Design review of a nanobody against a gammaproteobacterial transcriptional regulator

The target was a transcriptional regulator from Gammaproteobacteria, or possibly one domain of it. The binding site combined a helical surface near the N-terminus with neighbouring strands and a loop near the C-terminus.

Target sequence: MISCHQHDYIEIACMLHLDVSLTYKNGEKISGIAQDTCYNAQREECIELKMNNTVSTIVLDHLASMQALTANPHFETVNF

Starting design, a 119-residue nanobody (VHH): QWQLVESGGGLVQAGGSLRLSCTASGFTFSNHGMGWYRQTAGNEREWVAFILTDGTTYYADSVKGRFTISRDNAKNTVYLQMNSLKPEDTAVYYCATGGMGSGGGGTYWGQGTPVTVSS

Backbone model:
């Protein structure tokens, strides 16, 4: 479950449009530019990630970590 | 409905100080990090500072040592103390928060409070 502290860093990534690598709990990875947060039709918490010309909606509870690919003062890796 | 209302902007001489306030309503303030941004005409909003739910603070390099962000969860208010102001700090200042964790999603912004720093 995502904590308020972890929500802080997800929101920072979106507000600053950071380039991130998201690692799923099964070890698979997806990367792109963090755009915004939302809830899907199942009311699950999601991050919107821009990859080239498409935006993917990714359920936060499926993720194990988020790694910043852009150097920044806020975080390098957030573990979920 | 979520609201953020900024106040405290105005005209000040270079080297002076201002304290901005942003009062929040419609959500559990203590569960959300708060940010300050600023915008000059014709430009995108520029991040200034964050204060997280645990009280951790971050500042843009351009304001480090001069600006201090703080929050009072009992008053649902975030503050920006701006010292040693420069003409380059002239902008409309906005507070912002993300909706995640309280069913909102997206980013919520106040109306802005203008700050003018004269040389």

Residues are numbered sequentially along each chain, not by an antibody scheme. Every structure and outcome here came from computing and comparing predicted complexes, and nothing was measured.

At the start, the binder's CDR1 and CDR2 met the helical surface, where Gly33 and Thr53 hydrogen-bonded to target Asp8. Binder Tyr37, Trp47 and Phe50 together covered target Ile12, Met15, Leu16 and His74. The glycine-rich CDR3 set Met100 between helix and strands and made backbone hydrogen bonds to target Glu11, Thr37 and Tyr39. Each round changed the working design, meaning the best so far, and was judged against it.

In round 1, bearing Gly103→Arg in CDR3, the binder was predicted to bind less strongly. The glycine backbone had hydrogen-bonded to target Tyr39, whereas the variant could not be placed reliably on the target, leaving its contacts unknown.

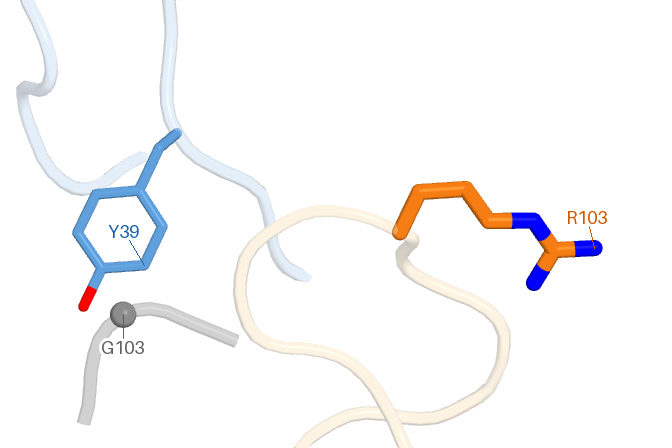
Gly103→Arg laid onto the earlier pose near target Tyr39, with the old side chain gray, the new one orange and target residues blue. Here and below, any dashes link polar atoms that lie close in one sampled model; the description keeps to bonds found in a majority of the models.

In round 2, the predicted outcome for Gly103→Ala was a loss. Even a methyl group at this contact with target Tyr39 left the binding mode uncertain. Since small and large replacements both fared worse, the loop may have needed a backbone shape that glycine adopts most easily.

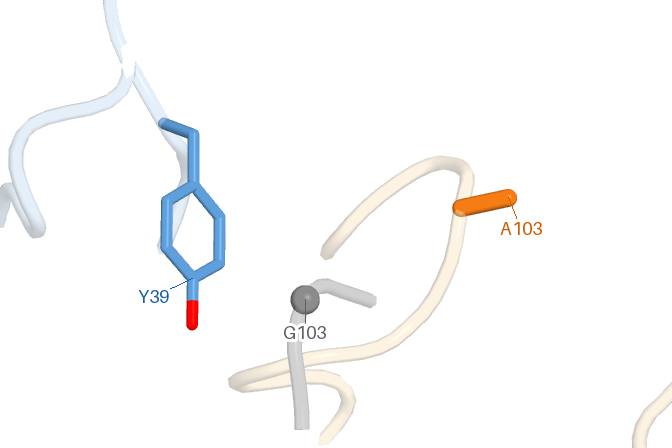
Gly103→Ala laid onto the earlier pose near target Tyr39.

Round 3 tried Gly33→Leu/Leu52→Phe, and the computed verdict was a roughly equivalent binder. In CDR1, Leu33 kept the backbone bond to target Asp8 and added packing against Asp8 and Ile12. In CDR2, Phe52 retained contact with target Asp8 and Tyr9 and also reached Ile12. However, binder Tyr58 lost its hydrogen bond to target Tyr9, perhaps cancelling the extra packing. Neither change was kept.

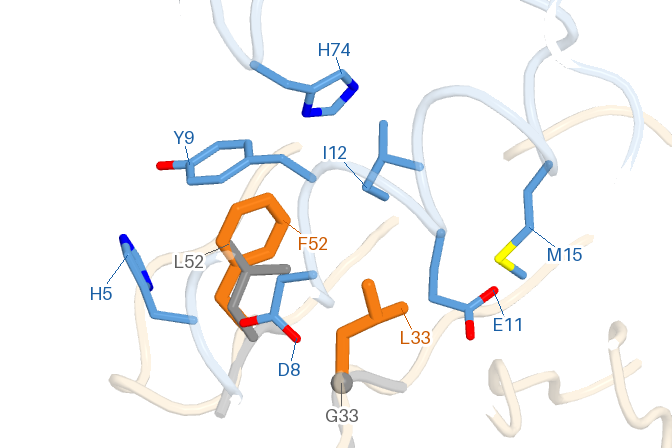
Gly33→Leu/Leu52→Phe with target residues including Asp8, Tyr9 and Ile12.

Under Leu52→Phe/Gly105→Arg in round 4, predicted affinity moved downward. Binder Leu52 had rested against target Asp8 and Tyr9, while Gly105 in CDR3 had grazed target Thr37, Cys38 and Tyr39. No dependable complex emerged, and this pair alone could not show which change was responsible.

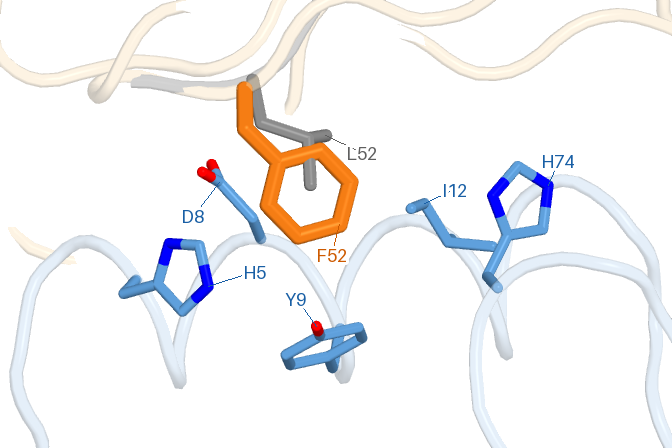
Leu52→Phe with target His5, Asp8, Tyr9, Ile12 and His74.

Carrying Leu52→Phe/Ser102→Arg in round 5, the binder was expected to hold the target less strongly. Ser102 in CDR3 had only brushed target Tyr39, and the variant's placement was unresolved. Phe52 had been tolerated in round 3, which cast suspicion on the arginine without isolating it.

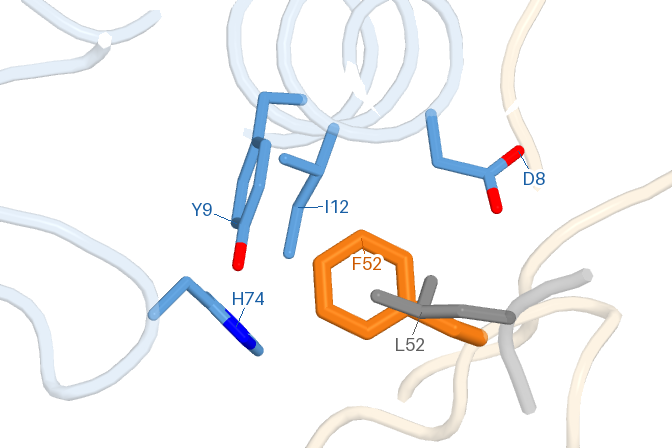
Leu52→Phe with target Asp8, Tyr9, Ile12 and His74.

For Gly105→Arg alone, in round 6, the modelled result was a loss, with no trustworthy bound arrangement. A long, charged side chain probably did not fit where glycine had skimmed the target strand from Thr37 to Tyr39. This change could have been enough to explain round 4.

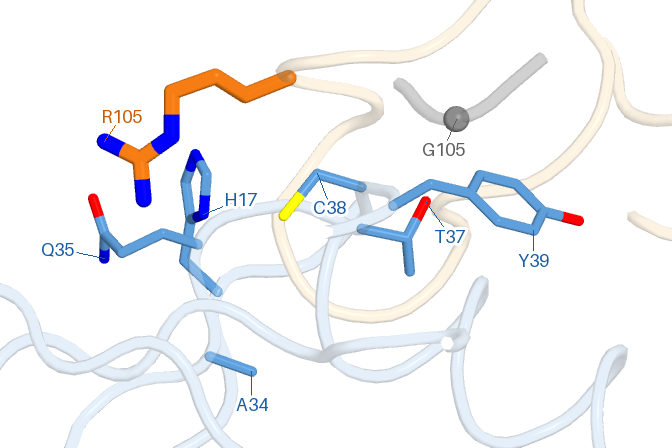
Gly105→Arg laid onto the earlier pose, with target residues including Thr37, Cys38 and Tyr39.

Round 7 introduced Gly99→Asn, and the prediction was an impaired binder. This CDR3 glycine had made only light contact with target Glu11 and Tyr39, yet the variant had no clear position on the target. Its role may have been to shape the loop beside binder Met100.

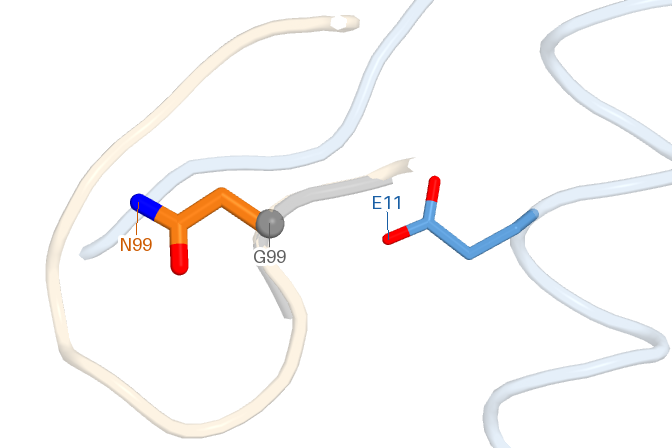
Gly99→Asn laid onto the earlier pose near target Glu11.

With Gly104→Tyr in round 8, computed affinity fell. The glycine, in the middle of the flexible CDR3 stretch, had scarcely met target Tyr39, and the variant could not be positioned with confidence. The contacts did not explain the loss.

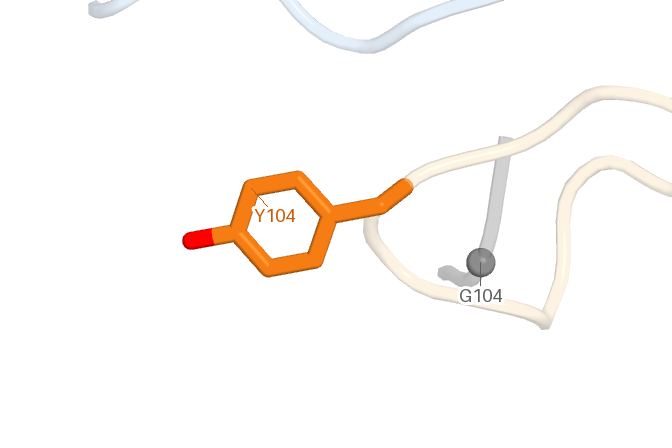
Gly104→Tyr laid onto the earlier pose, with no target residue close enough to draw.

Bearing Thr56→Tyr/Tyr58→Gln in CDR2, the round 9 binder was predicted to bind more weakly. Thr56 had lacked a steady target contact, while Tyr58 had packed against target Pro73 and His74 and hydrogen-bonded to Tyr9 and the His74 backbone. The new complex was too uncertain to read, so neither change could be singled out.

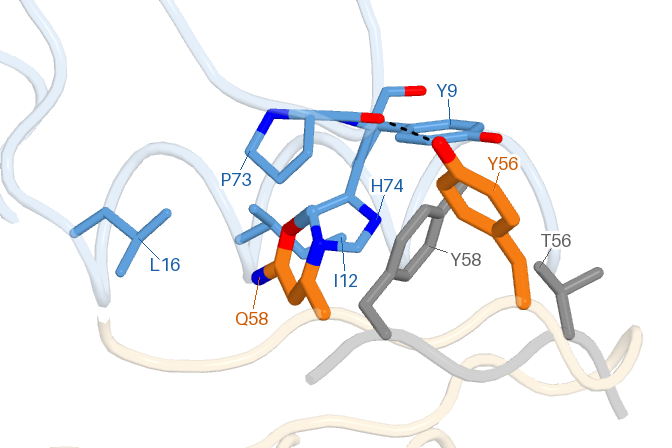
Thr56→Tyr/Tyr58→Gln with target residues including Tyr9, Pro73 and His74.

In round 10, the computed outcome for Met100→Glu was a loss. The binder's methionine had lain against target His7, Glu11, Thr37, Cys38, Tyr39 and Glu45. The variant gave no reliable geometry, but replacing a nonpolar side chain with a negative charge near those glutamates plausibly cost packing and added repulsion.

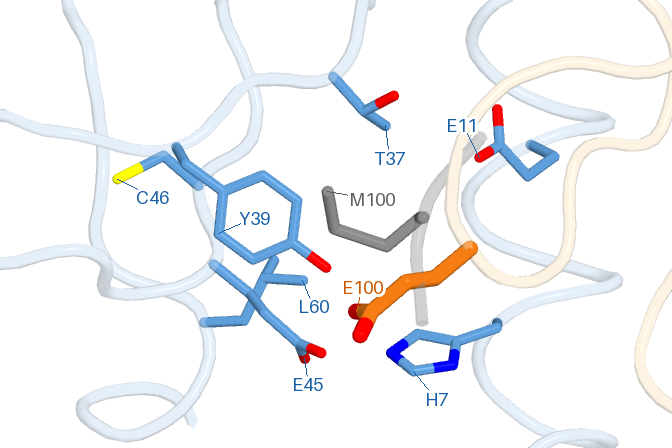
Met100→Glu laid onto the earlier pose, with target residues including Glu11, Tyr39 and Glu45.

Round 11 paired Gly99→Thr/Ser102→Arg, and the modelled verdict was a poorer binder. Glancing contacts with target Glu11 and Tyr39 gave way to an undefined binding mode. Both CDR3 positions had featured in earlier losses, so either change might have disturbed the loop.

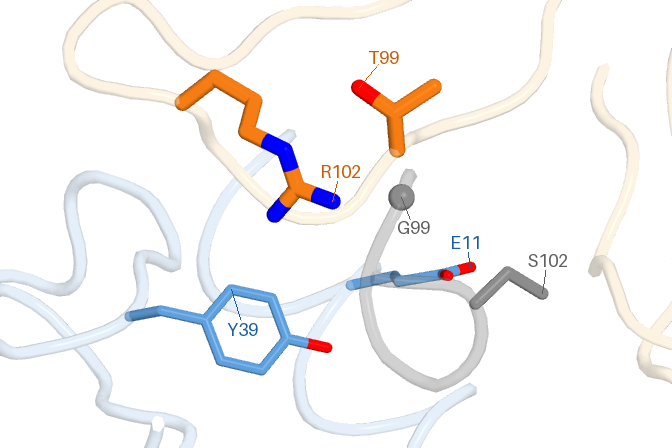
Gly99→Thr/Ser102→Arg with target Glu11 and Tyr39.

Under Thr56→Tyr/Gly105→Arg in round 12, expected affinity dropped, and the binder found no convincing placement. Arg105 had already been unfavorable on its own beside the target strand. Adding tyrosine at a position with no steady target contact did not rescue it.

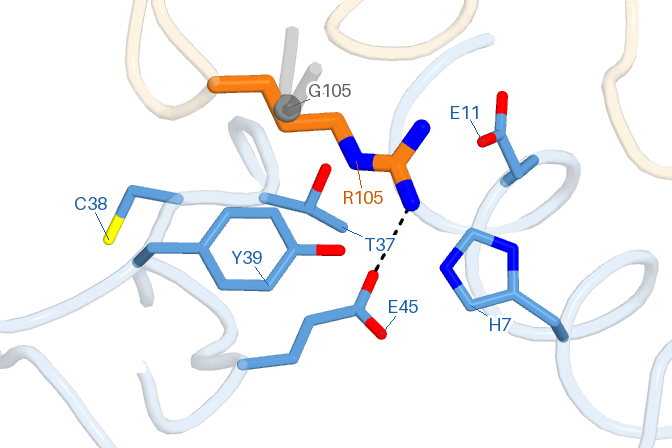
Gly105→Arg with target residues including Thr37, Cys38 and Tyr39.

With Thr53→Asn/Gly106→Thr in round 13, the binder was modelled as binding less strongly. Its Thr53 had gripped target Asp8 through packing and both backbone and side-chain hydrogen bonds, while the Gly106 backbone had bonded to target Thr37. The new contacts could not be established, and disrupting either anchor could have caused the loss. The working design was still the starting sequence.

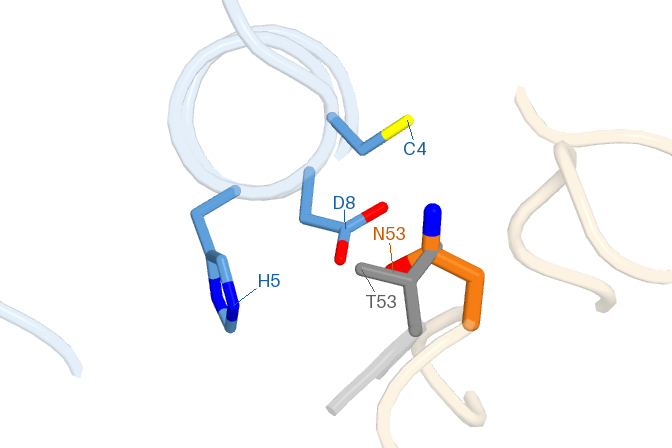
Thr53→Asn with target Cys4, His5 and Asp8.

In round 14, the predicted outcome for Gly33→Leu/Tyr58→Gln was a large gain. Binder Leu33 preserved the backbone bond to target Asp8 and packed against Asp8 and Ile12, plausibly filling space that glycine had left empty. Binder Gln58 gave up the tyrosine's contacts with target Tyr9, Pro73 and the His74 backbone, but packed against His74 and hydrogen-bonded to its side chain. Each change had appeared with another partner without a gain, and neither was tested alone, so the credit belonged to the pair. Both entered the working design.

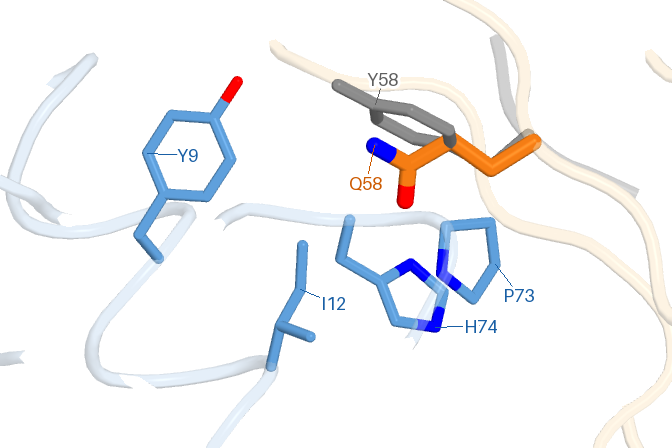
Tyr58→Gln with target Tyr9, Ile12, Pro73 and His74.

Round 15 tried Gly105→Ala, and the computed verdict was an improved binder. Alanine packed against target Tyr39, which glycine had only grazed. Binder Gly104 gained a backbone bond to that tyrosine as Gly101 lost one, binder Gln58 gained a bond to the target His74 backbone, and binder Met100 stopped packing against target Glu11. A methyl group apparently suited a space that arginine had not, although arginine was tested only on the starting design. The change was carried forward.

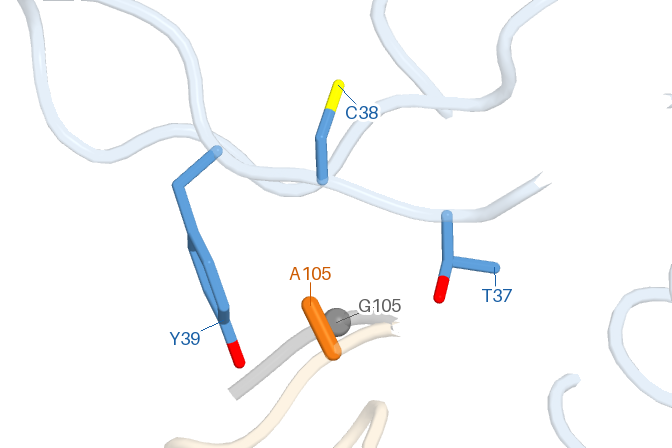
Gly105→Ala with target Thr37, Cys38 and Tyr39.

Under Met100→Lys in round 16, predicted affinity moved downward. Lysine formed a salt bridge with target Glu45 and a hydrogen bond to Thr37, but lost the methionine's packing against target His7 and Leu60 and its backbone bond to Glu11. The binder shifted, gaining contacts with target His5, Glu11 and Met15, while its Asn31 left target Cys4, its Trp47 left target Leu16 and its Leu33 lost the bond to target Asp8. The new charge pair apparently did not repay that rearrangement, and methionine stayed.

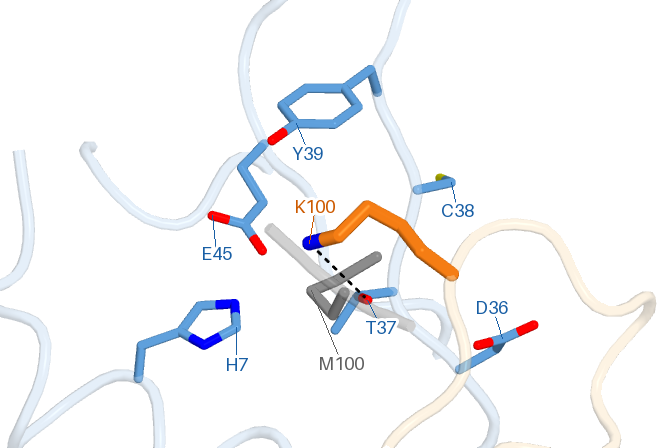
Met100→Lys, the old binder laid onto the new pose, with target residues including Thr37, Tyr39 and Glu45.

Bearing Leu33→Tyr/Gly104→Asp in round 17, the binder was predicted to bind far less strongly. Its Leu33 had fitted against target Asp8 and Ile12, and its Gly104 backbone had bonded to target Tyr39. No credible complex remained. Tyrosine may have crowded the helix, or aspartate may have distorted CDR3, and neither was kept.

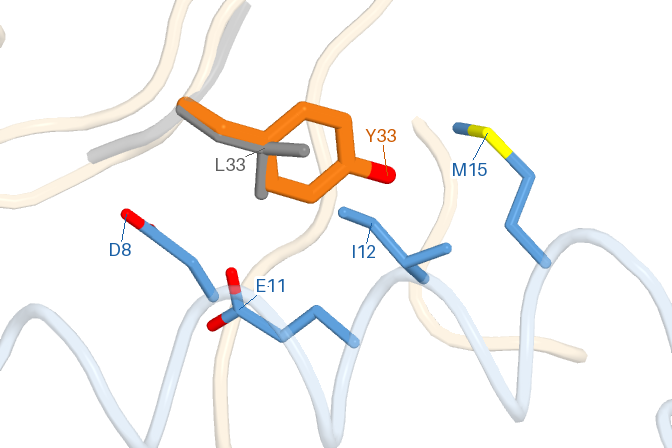
Leu33→Tyr with target Asp8, Glu11, Ile12 and Met15.

In round 18, the modelled result for Asn31→Tyr/Asp54→Leu was a loss. In CDR1, Asn31 had packed against target Cys4, whereas Tyr31 merely brushed target His7. In CDR2, Leu54 exchanged a faint contact with target His5 for faint ones with Cys4 and Asp8. The binder shifted, adding contacts with target Glu11 and Met15, but its Leu33 lost the bond to target Asp8, and its Tyr37 and Trp47 left target Leu16. The resemblance to round 16 suggested that this shift was unfavorable, and the pair was dropped.

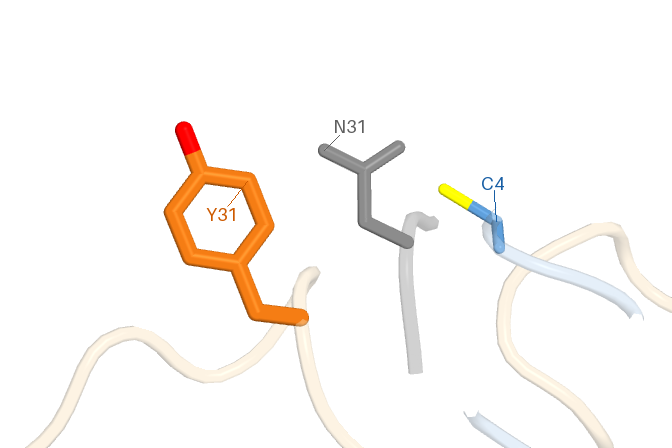
Asn31→Tyr with target Cys4.

The best design overall came from round 15 and carried Gly33→Leu/Tyr58→Gln/Gly105→Ala. It was predicted to bind far better than the start, with a confidently modelled interface.

Final sequence: QWQLVESGGGLVQAGGSLRLSCTASGFTFSNHLMGWYRQTAGNEREWVAFILTDGTTQYADSVKGRFTISRDNAKNTVYLQMNSLKPEDTAVYYCATGGMGSGGAGTYWGQGTPVTVSS

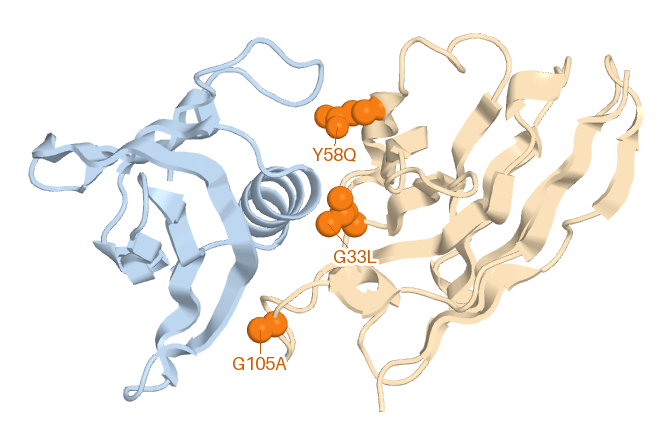
The whole final complex, with the target pale blue, the binder pale orange and side chains that differ from the start as orange spheres.

On the target helix, the predictions favored hydrogen bonds to Asp8 from binder Thr53 and the backbone of position 33. They also favored nonpolar cover over target Ile12, Met15 and Leu16, supplied mainly by binder Leu33, Tyr37, Trp47, Phe50 and Leu52. Leucine at binder position 33 was favored together with glutamine at 58, whose amide could hydrogen-bond to target His74.

Along the target strands, the predictions favored uncharged methionine at binder position 100, a small alanine at 105 against target Tyr39, and glycines at 99, 103 and 104. Binder Gly106 held target Thr37, though it was never changed alone. The changes to avoid were glutamate or lysine at 100, bulky side chains in the glycine-rich CDR3, even alanine at 103, and those that bought new contacts at the expense of the hold on target Asp8 and Leu16.